The target is a thiol-disulfide isomerase or thioredoxin from Lentibacillus, possibly a single domain of that protein.

Target sequence: MKLRDQMPGLEGATDWLNSKPLSKTNWIGEVPVLVYFWSVSCETCKNAIPKLNQLYNSYDGRLAMIAVHMPRTQGDYERAEVRRSAEAHHISQPILIDNDHQLTSRFKTRYVPAFYLFDQDGRLRHKHSGHGGIRTLERRISKIITEIN

Starting binder: QTLEQAFRFAVYKMEHLGALEDFGEEDYERMMRFIIRAFARVDDPYARELARKLSQADNYDDFAEAFYDFLEYNEELYEYYDEDDEEVFEYYLQ

Here is the predicted structure of the unmutated complex.
């Protein structure tokens, strides 16, 4: 996925937690969207989640956020484990369970954690994967939100 | 030795190896040195500037922030981000 590409569709989710099924048309023209990929088996992902929760809550709807669960191991496919882990890590944002790797394939995600930041027009403004880069992501979010105003 | 090859090597290292659960502080420091060396081997102004900024980091968290911050101000480098890296990875491991 290249900068300024349109946000991929969210169709084909195995299930949704914390939300009814959502479409990218819910946000295009309104707010920027952060899509991040995580797995129950990923400790690096879980270490980043507290900051992501803080960002989600602090923007109070001015930033949409979607936690895409991407299974990597046998146990990651268990919906009950995804729900339990999400509760344990206080994830209140919409969670998309991607057991068929539909979103994983459309986003071309290879590693978790992975972060995709789209502006209010649904165009990719920032992406990265792996440990670190959260302060840079935070600054990009703030910049895009300031530009909207 | 091109800017593109060094950049793809760095992204691969940071994404692939940095995801290993038992990757400790000394492993991160070694990875940082390899990435800095890769950029230092390129005769290119972008590579020299990035190598200089990365060398100022005292730990991996600051290193990663410097890398992604540099990318933010040099968005043309994103064209190299999504390339298949297996061949590049083998090259730098020789």

All structures and binding effects described here are predictions, not experimental observations.

The first mutant, D61R/E65Y, ranks far worse than the starting design. Both substitutions lie in the binder's fourth helix. D61 ordinarily hydrogen-bonds to target H131, while E65 forms a salt bridge with target R135 and hydrogen-bonds to the backbone from G133 through T136. A carboxylate suits this spot, where a target helix begins and backbone NH groups tend to be exposed. The mutant has no reliable docking position, plausibly because it removes acids and adds a positive charge beside an arginine.

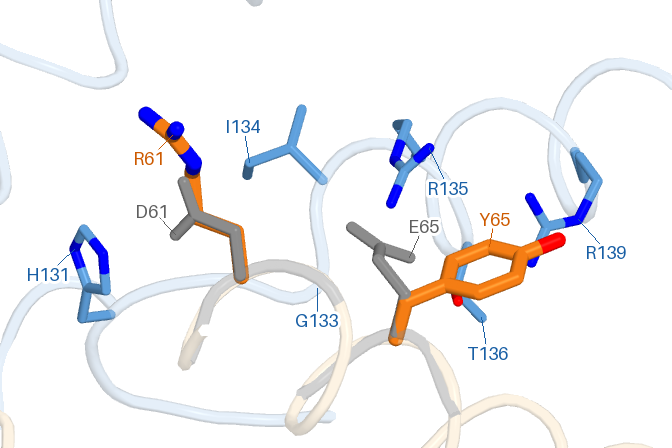
D61R/E65Y overlaid on the earlier pose near target H131, R135 and T136, with old side chains gray, new ones orange and target residues blue. Dashes in these pictures mark polar contacts in a single prediction; the text counts only contacts that most of the models share.

E65W/D69H is predicted to weaken binding. W65 rests against target T136 and R139 but has none of the glutamate's hydrogen bonds or charge pairing. H69, a turn along the same helix, gives up the salt bridge to target R139 and only grazes R140. The binder shifts, and its E15 leaves target Y111 and S129 for H128. Aromatic packing appears to be a poor exchange for acids on this basic face.

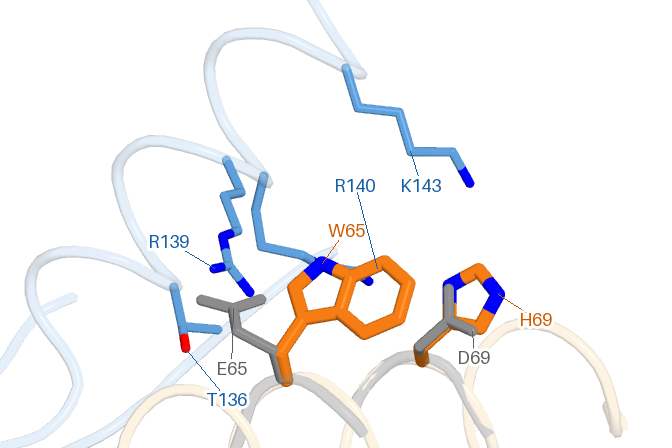
E65W/D69H by target T136, R139 and R140, with the old binder superposed on the new pose.

E21T/E65M also underperforms in silico. In the loop after the binder's first helix, T21 touches target T44 in place of the hydrogen bond that E21 made to the backbone of E43. M65 lies along target R139 and R140, without the polar contacts of E65. The binder moves and its D61 takes up a salt bridge with R135, which apparently does not make up for the losses.

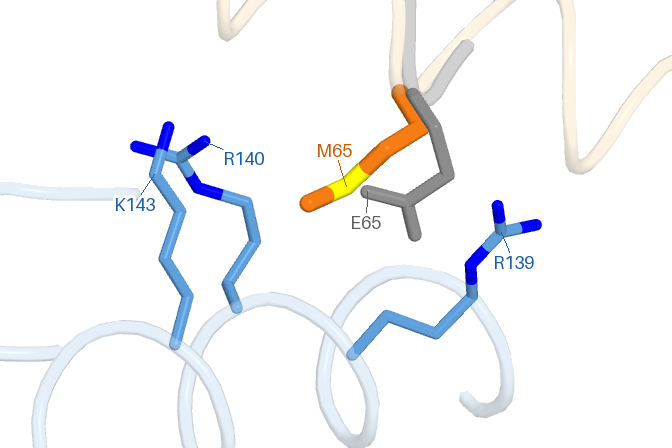
E65M near target R139 and R140, with the old binder superposed on the new pose.

With Y28N/Y78L, computed binding goes down. Y28, in the binder's second helix, leans on target H131, whereas the shorter asparagine finds no lasting partner. Y78, in a loop after the fourth helix, contacts target L3 and K127 and hydrogen-bonds to H126. Leucine has no hydroxyl for that bond and sits against L3 and R4 instead. The binder adopts a different pose, and either substitution could be responsible.

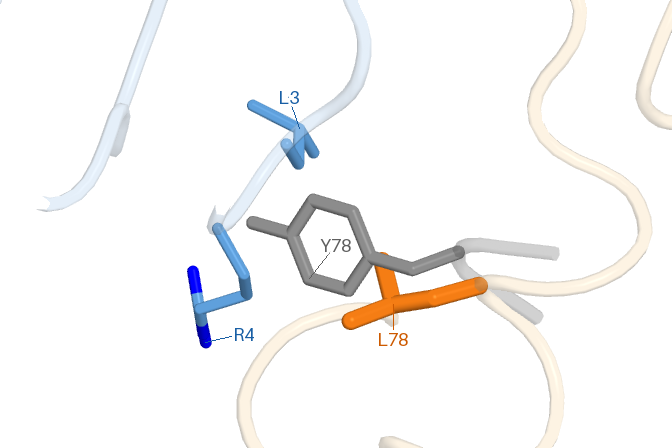
Y78L beside target L3 and R4, with the old binder superposed on the new pose.

E21D/Y60D comes out behind the starting design. D21 keeps the hydrogen bond to the backbone of target E43 and adds packing on C42 and a salt bridge with R72. D60, in the fourth helix, still touches target H131 and now hydrogen-bonds to it. These local gains do not explain the result. Possible costs are the missing aromatic ring at position 60 and a lost hydrogen bond from the backbone of binder E65 to target T136.

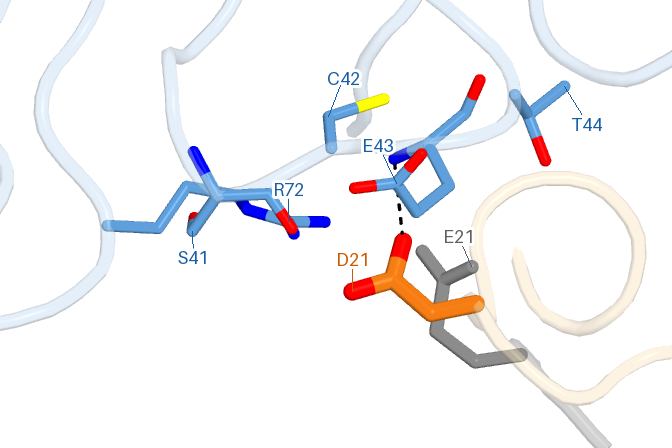
E21D among target C42, E43 and R72.

A19G/E21K/Y68I ranks far worse. The model cannot place this binder with confidence, so only the old contacts offer clues. A19, in the first helix, merely brushes target V112, but glycine there may loosen the helix. K21 reverses the charge of a residue bonded to the backbone of target E43. Y68, in the fourth helix, lies against target H128, G133 and T136 and hydrogen-bonds to the S129 backbone, a job for which isoleucine lacks both reach and hydroxyl. The three effects cannot be separated.

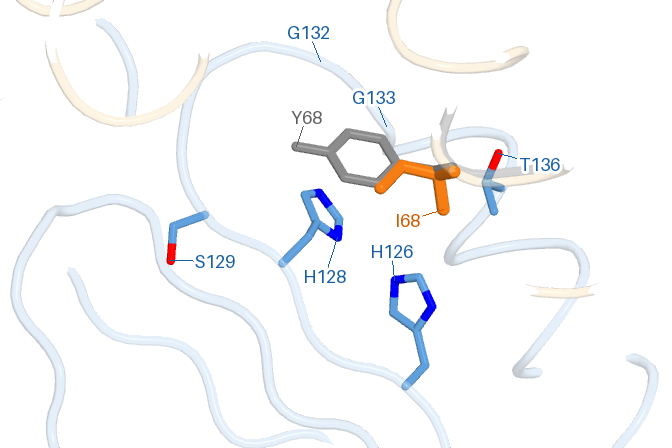
Y68I overlaid on the earlier pose, near target H128, S129, G133 and T136.

E29R/E65D leaves computed binding about the same, and the starting design remains the incumbent. Position 29, in the second helix, makes no persistent target contact with either side chain. The shorter D65 loses the hydrogen bonds to the target backbone but retains the salt bridge with R135. Elsewhere, binder E15 and D69 gain hydrogen bonds to target S129 and T136, respectively. Alongside the tyrosine, tryptophan and methionine mutants, this suggests that charge matters more than length at position 65.

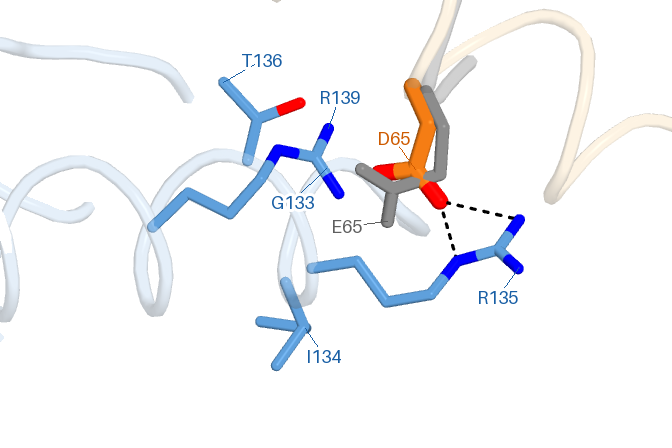
E65D beside target R135, T136 and R139.

E65D/Y80D outperforms the starting design in silico by a wide margin and becomes the incumbent. D65 now pairs with both target R135 and R139 and hydrogen-bonds to T136. In the loop after the fourth helix, D80 forms a salt bridge with target K127, where the tyrosine had no regular partner.

The pose shifts as well. Binder F23 settles on target H131, Y60 moves from H131 to G132, and D61 exchanges its hydrogen bond to H131 for one from its own backbone to R135. Since E65D brought no gain when paired with E29R, D80 is a likely contributor, although it is never tested alone. Both aspartates are carried forward.

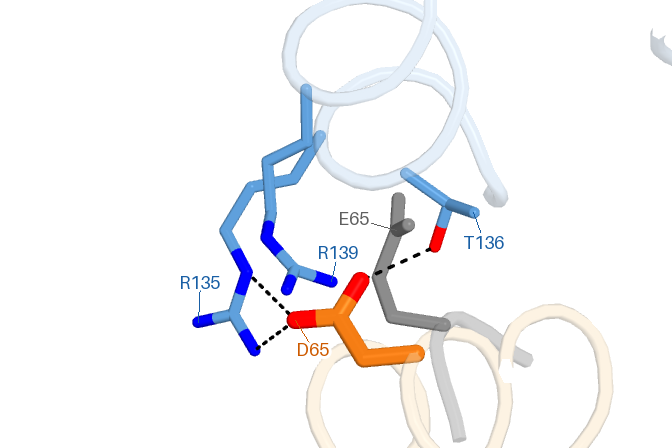
E65D with target R135, T136 and R139, the old binder superposed on the new pose.

G18D/E21Y/Y60A falls far behind the new incumbent in the prediction. G18, in the first helix, makes a backbone-to-backbone hydrogen bond with target H131. Aspartate instead presses on G130 and H131 and bonds to that backbone through its side chain. Position 21 stays marginal as tyrosine, while A60 loses the packing on target G132 and scarcely reaches H131. Binder D61 also lets go of R135. The close fit around this target loop may need a very small residue at 18 and a large one at 60.

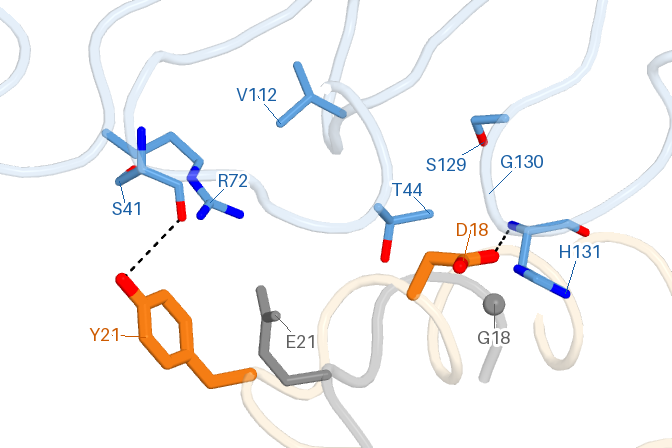
G18D/E21Y with target S41, R72, G130 and H131.

For F23L/E79M, computed binding drops sharply. F23, in the loop after the first helix, lies against target H131, and leucine does not maintain that contact. M79, in the loop after the fourth helix, loses the glutamate's contact with target K2. Binder Y60 and D61 return to H131, and E15 loses a salt bridge with target R110. A flat ring at position 23 may help hold the incumbent's pose, though the second substitution leaves this uncertain.

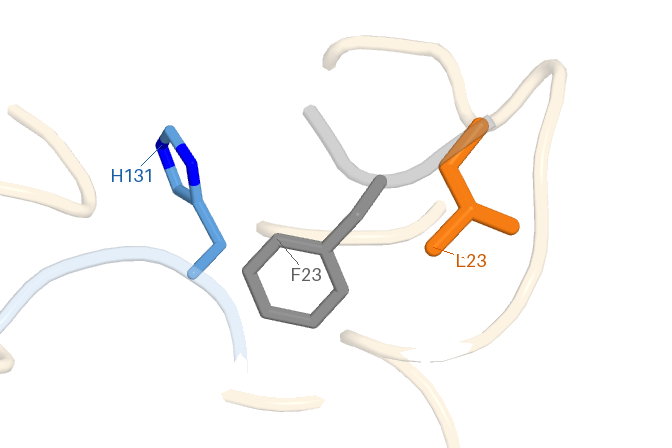
F23L next to target H131.

H16K/Y78D/E79V ranks better and takes over as the incumbent, with all three substitutions retained. Their own contacts explain little. K16, in the first helix, only skims target Y111, as the histidine did. D78 gives up packing on target K127 and lies just within reach of K2, and V79 has no stable contact. The gains appear elsewhere, with binder Y28 packing on target G132 and D80 on M1. The altered loop may seat the binder better, but no one substitution can be credited.

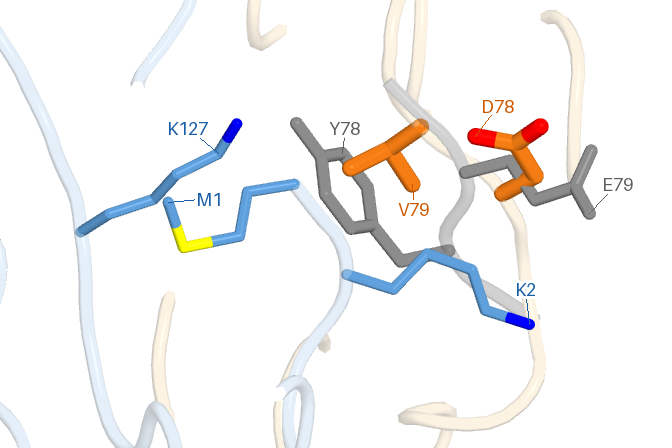
Y78D/E79V near target M1, K2 and K127.

E15D/D61E is predicted to weaken binding relative to this incumbent. In the first helix, E15 forms a salt bridge with target R110 and packs on Y111. Aspartate, one methylene shorter, turns to S129 instead. E61 preserves the packing and backbone hydrogen bond that D61 had with target R135, so position 15 is the likelier cause. Binder Y28 also loses its hold on target H131 and G132.

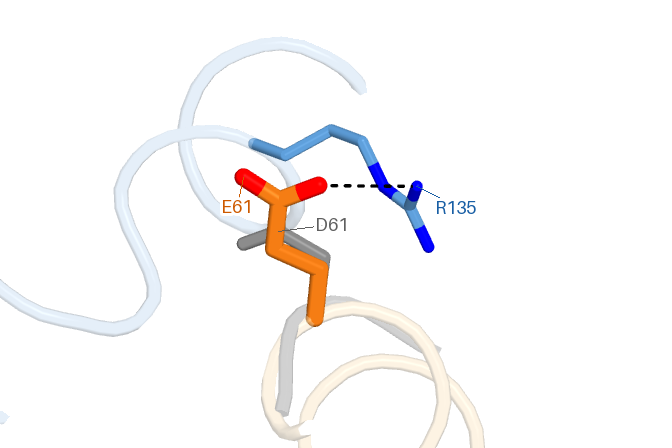
D61E beside target R135.

E15I/A19I/E72D ranks far worse, and no dependable pose emerges. I15 cannot pair with target R110, and I19 puts a branched side chain where alanine fits against Y111. In the fourth helix, E72 forms salt bridges with target R140 and K143, which aspartate may be too short to maintain. Lost charge pairing, crowding and reduced reach are all possible explanations.

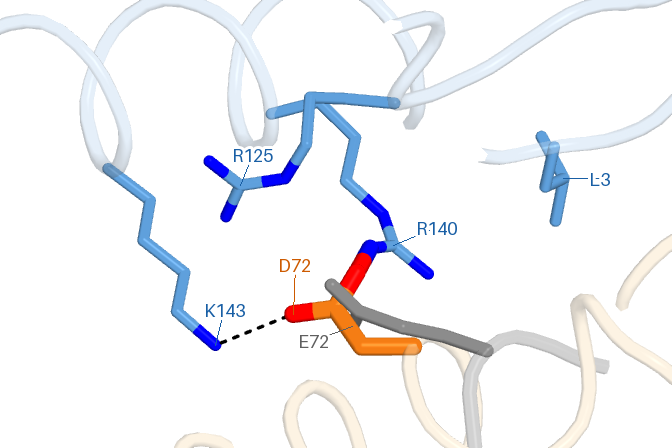
E72D near target R140 and K143.

E15D/V79P underperforms badly in silico. D15 loses target R110 and Y111 and makes only a glancing contact with S129. P79, like the valine, has no consistent target contact, but proline restricts the backbone right next to binder D80. Packing is also lost between binder A19 and target Y111, F23 and H131, and Y28 and G132, suggesting a broad loosening of the interface.

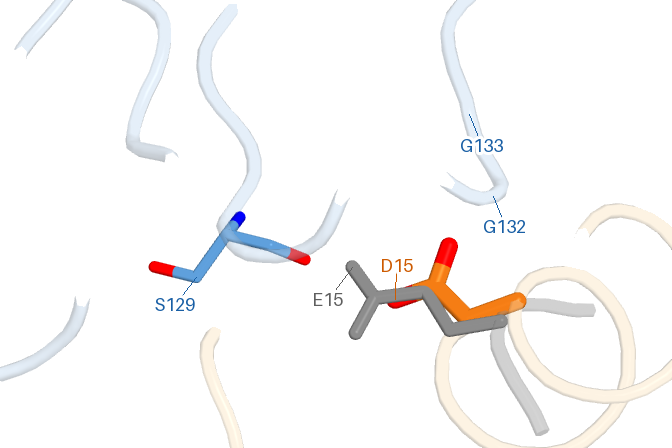
E15D near target S129, with the old binder superposed on the new pose.

E15D/L20A comes out behind in the prediction. Loop position 20 is peripheral in both forms, with leucine just touching target H131 and alanine just touching T44. D15 again abandons target R110 for the S129 backbone, and binder Y28 again parts from H131 and G132. The same pattern with a different accompanying substitution strengthens the inference that position 15 needs the length of glutamate.

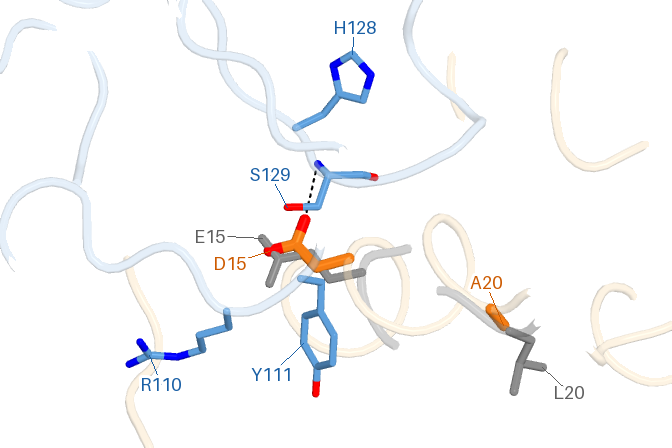
E15D/L20A, shown with target R110, Y111 and S129.

Computed binding goes down steeply for E15D/A40E/V79P. D15 packs on target Y111 and S129 but lacks the R110 salt bridge, which binder E86 picks up instead. Position 40, in the second helix, stays out of regular contact, and P79 only grazes target K2 and K127. Binder G18 and Y28 lose their hydrogen bonds to the backbone of target H131 and G132. Both E15D mutants with P79 fare worse than those without it, hinting that proline adds its own cost.

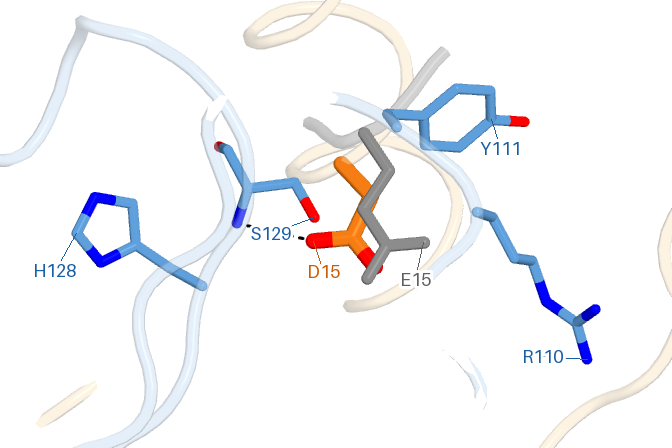
E15D among target R110, Y111 and S129.

Y60L/D61G/Y81A is predicted to weaken binding greatly. L60 contacts target H131 rather than G132. G61 loses the hold on target R135 and may destabilize the fourth helix. In the following loop, A81 lacks the packing and backbone hydrogen bond that Y81 made with target R110. The binder shifts, and its G18 and Y28 lose their bonds to the backbone of target H131 and G132. With several supports removed together, their separate costs are unknown.

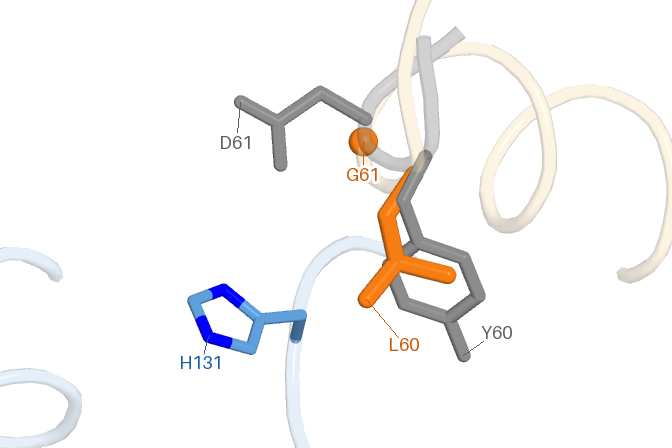
Y60L/D61G near target H131, with the old binder superposed on the new pose.

The best design overall carries H16K/E65D/Y78D/E79V/Y80D. It ranks far better than the starting design and has a confidently predicted interface.

Final binder: QTLEQAFRFAVYKMEKLGALEDFGEEDYERMMRFIIRAFARVDDPYARELARKLSQADNYDDFADAFYDFLEYNEELDVDYDEDDEEVFEYYLQ

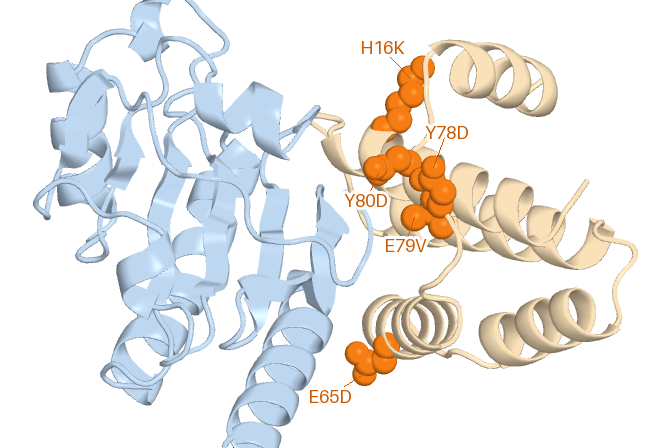
The final complex, with the target pale blue, the binder pale orange and side chains that differ from the start as orange spheres.

Against this target, the predictions favor an acidic helix facing the basic helix that carries R135, R139, R140 and K143. Binder D62, D65, D69 and E72 supply the salt bridges, and D61 also contacts R135. At position 65, mutants with aspartate or glutamate fare better than those with neutral side chains. Further acids meet the target's other basic residues, with binder E75 at R4, D80 at K127 and E15 at R110, where the longer glutamate appears necessary.

The predictions also favor aromatic rings around the target's H131–G132 loop, provided by binder F23, Y28 and Y60, with Y68 against target H126, H128 and T136 and Y81 against R110. Small residues seem to suit binder positions 18 and 19, close to target H131 and Y111. The changes to avoid, all inferred from combined substitutions, are removing acids opposite the target's arginines, shortening E15, trimming these aromatic rings, enlarging G18 or A19, and placing proline at position 79.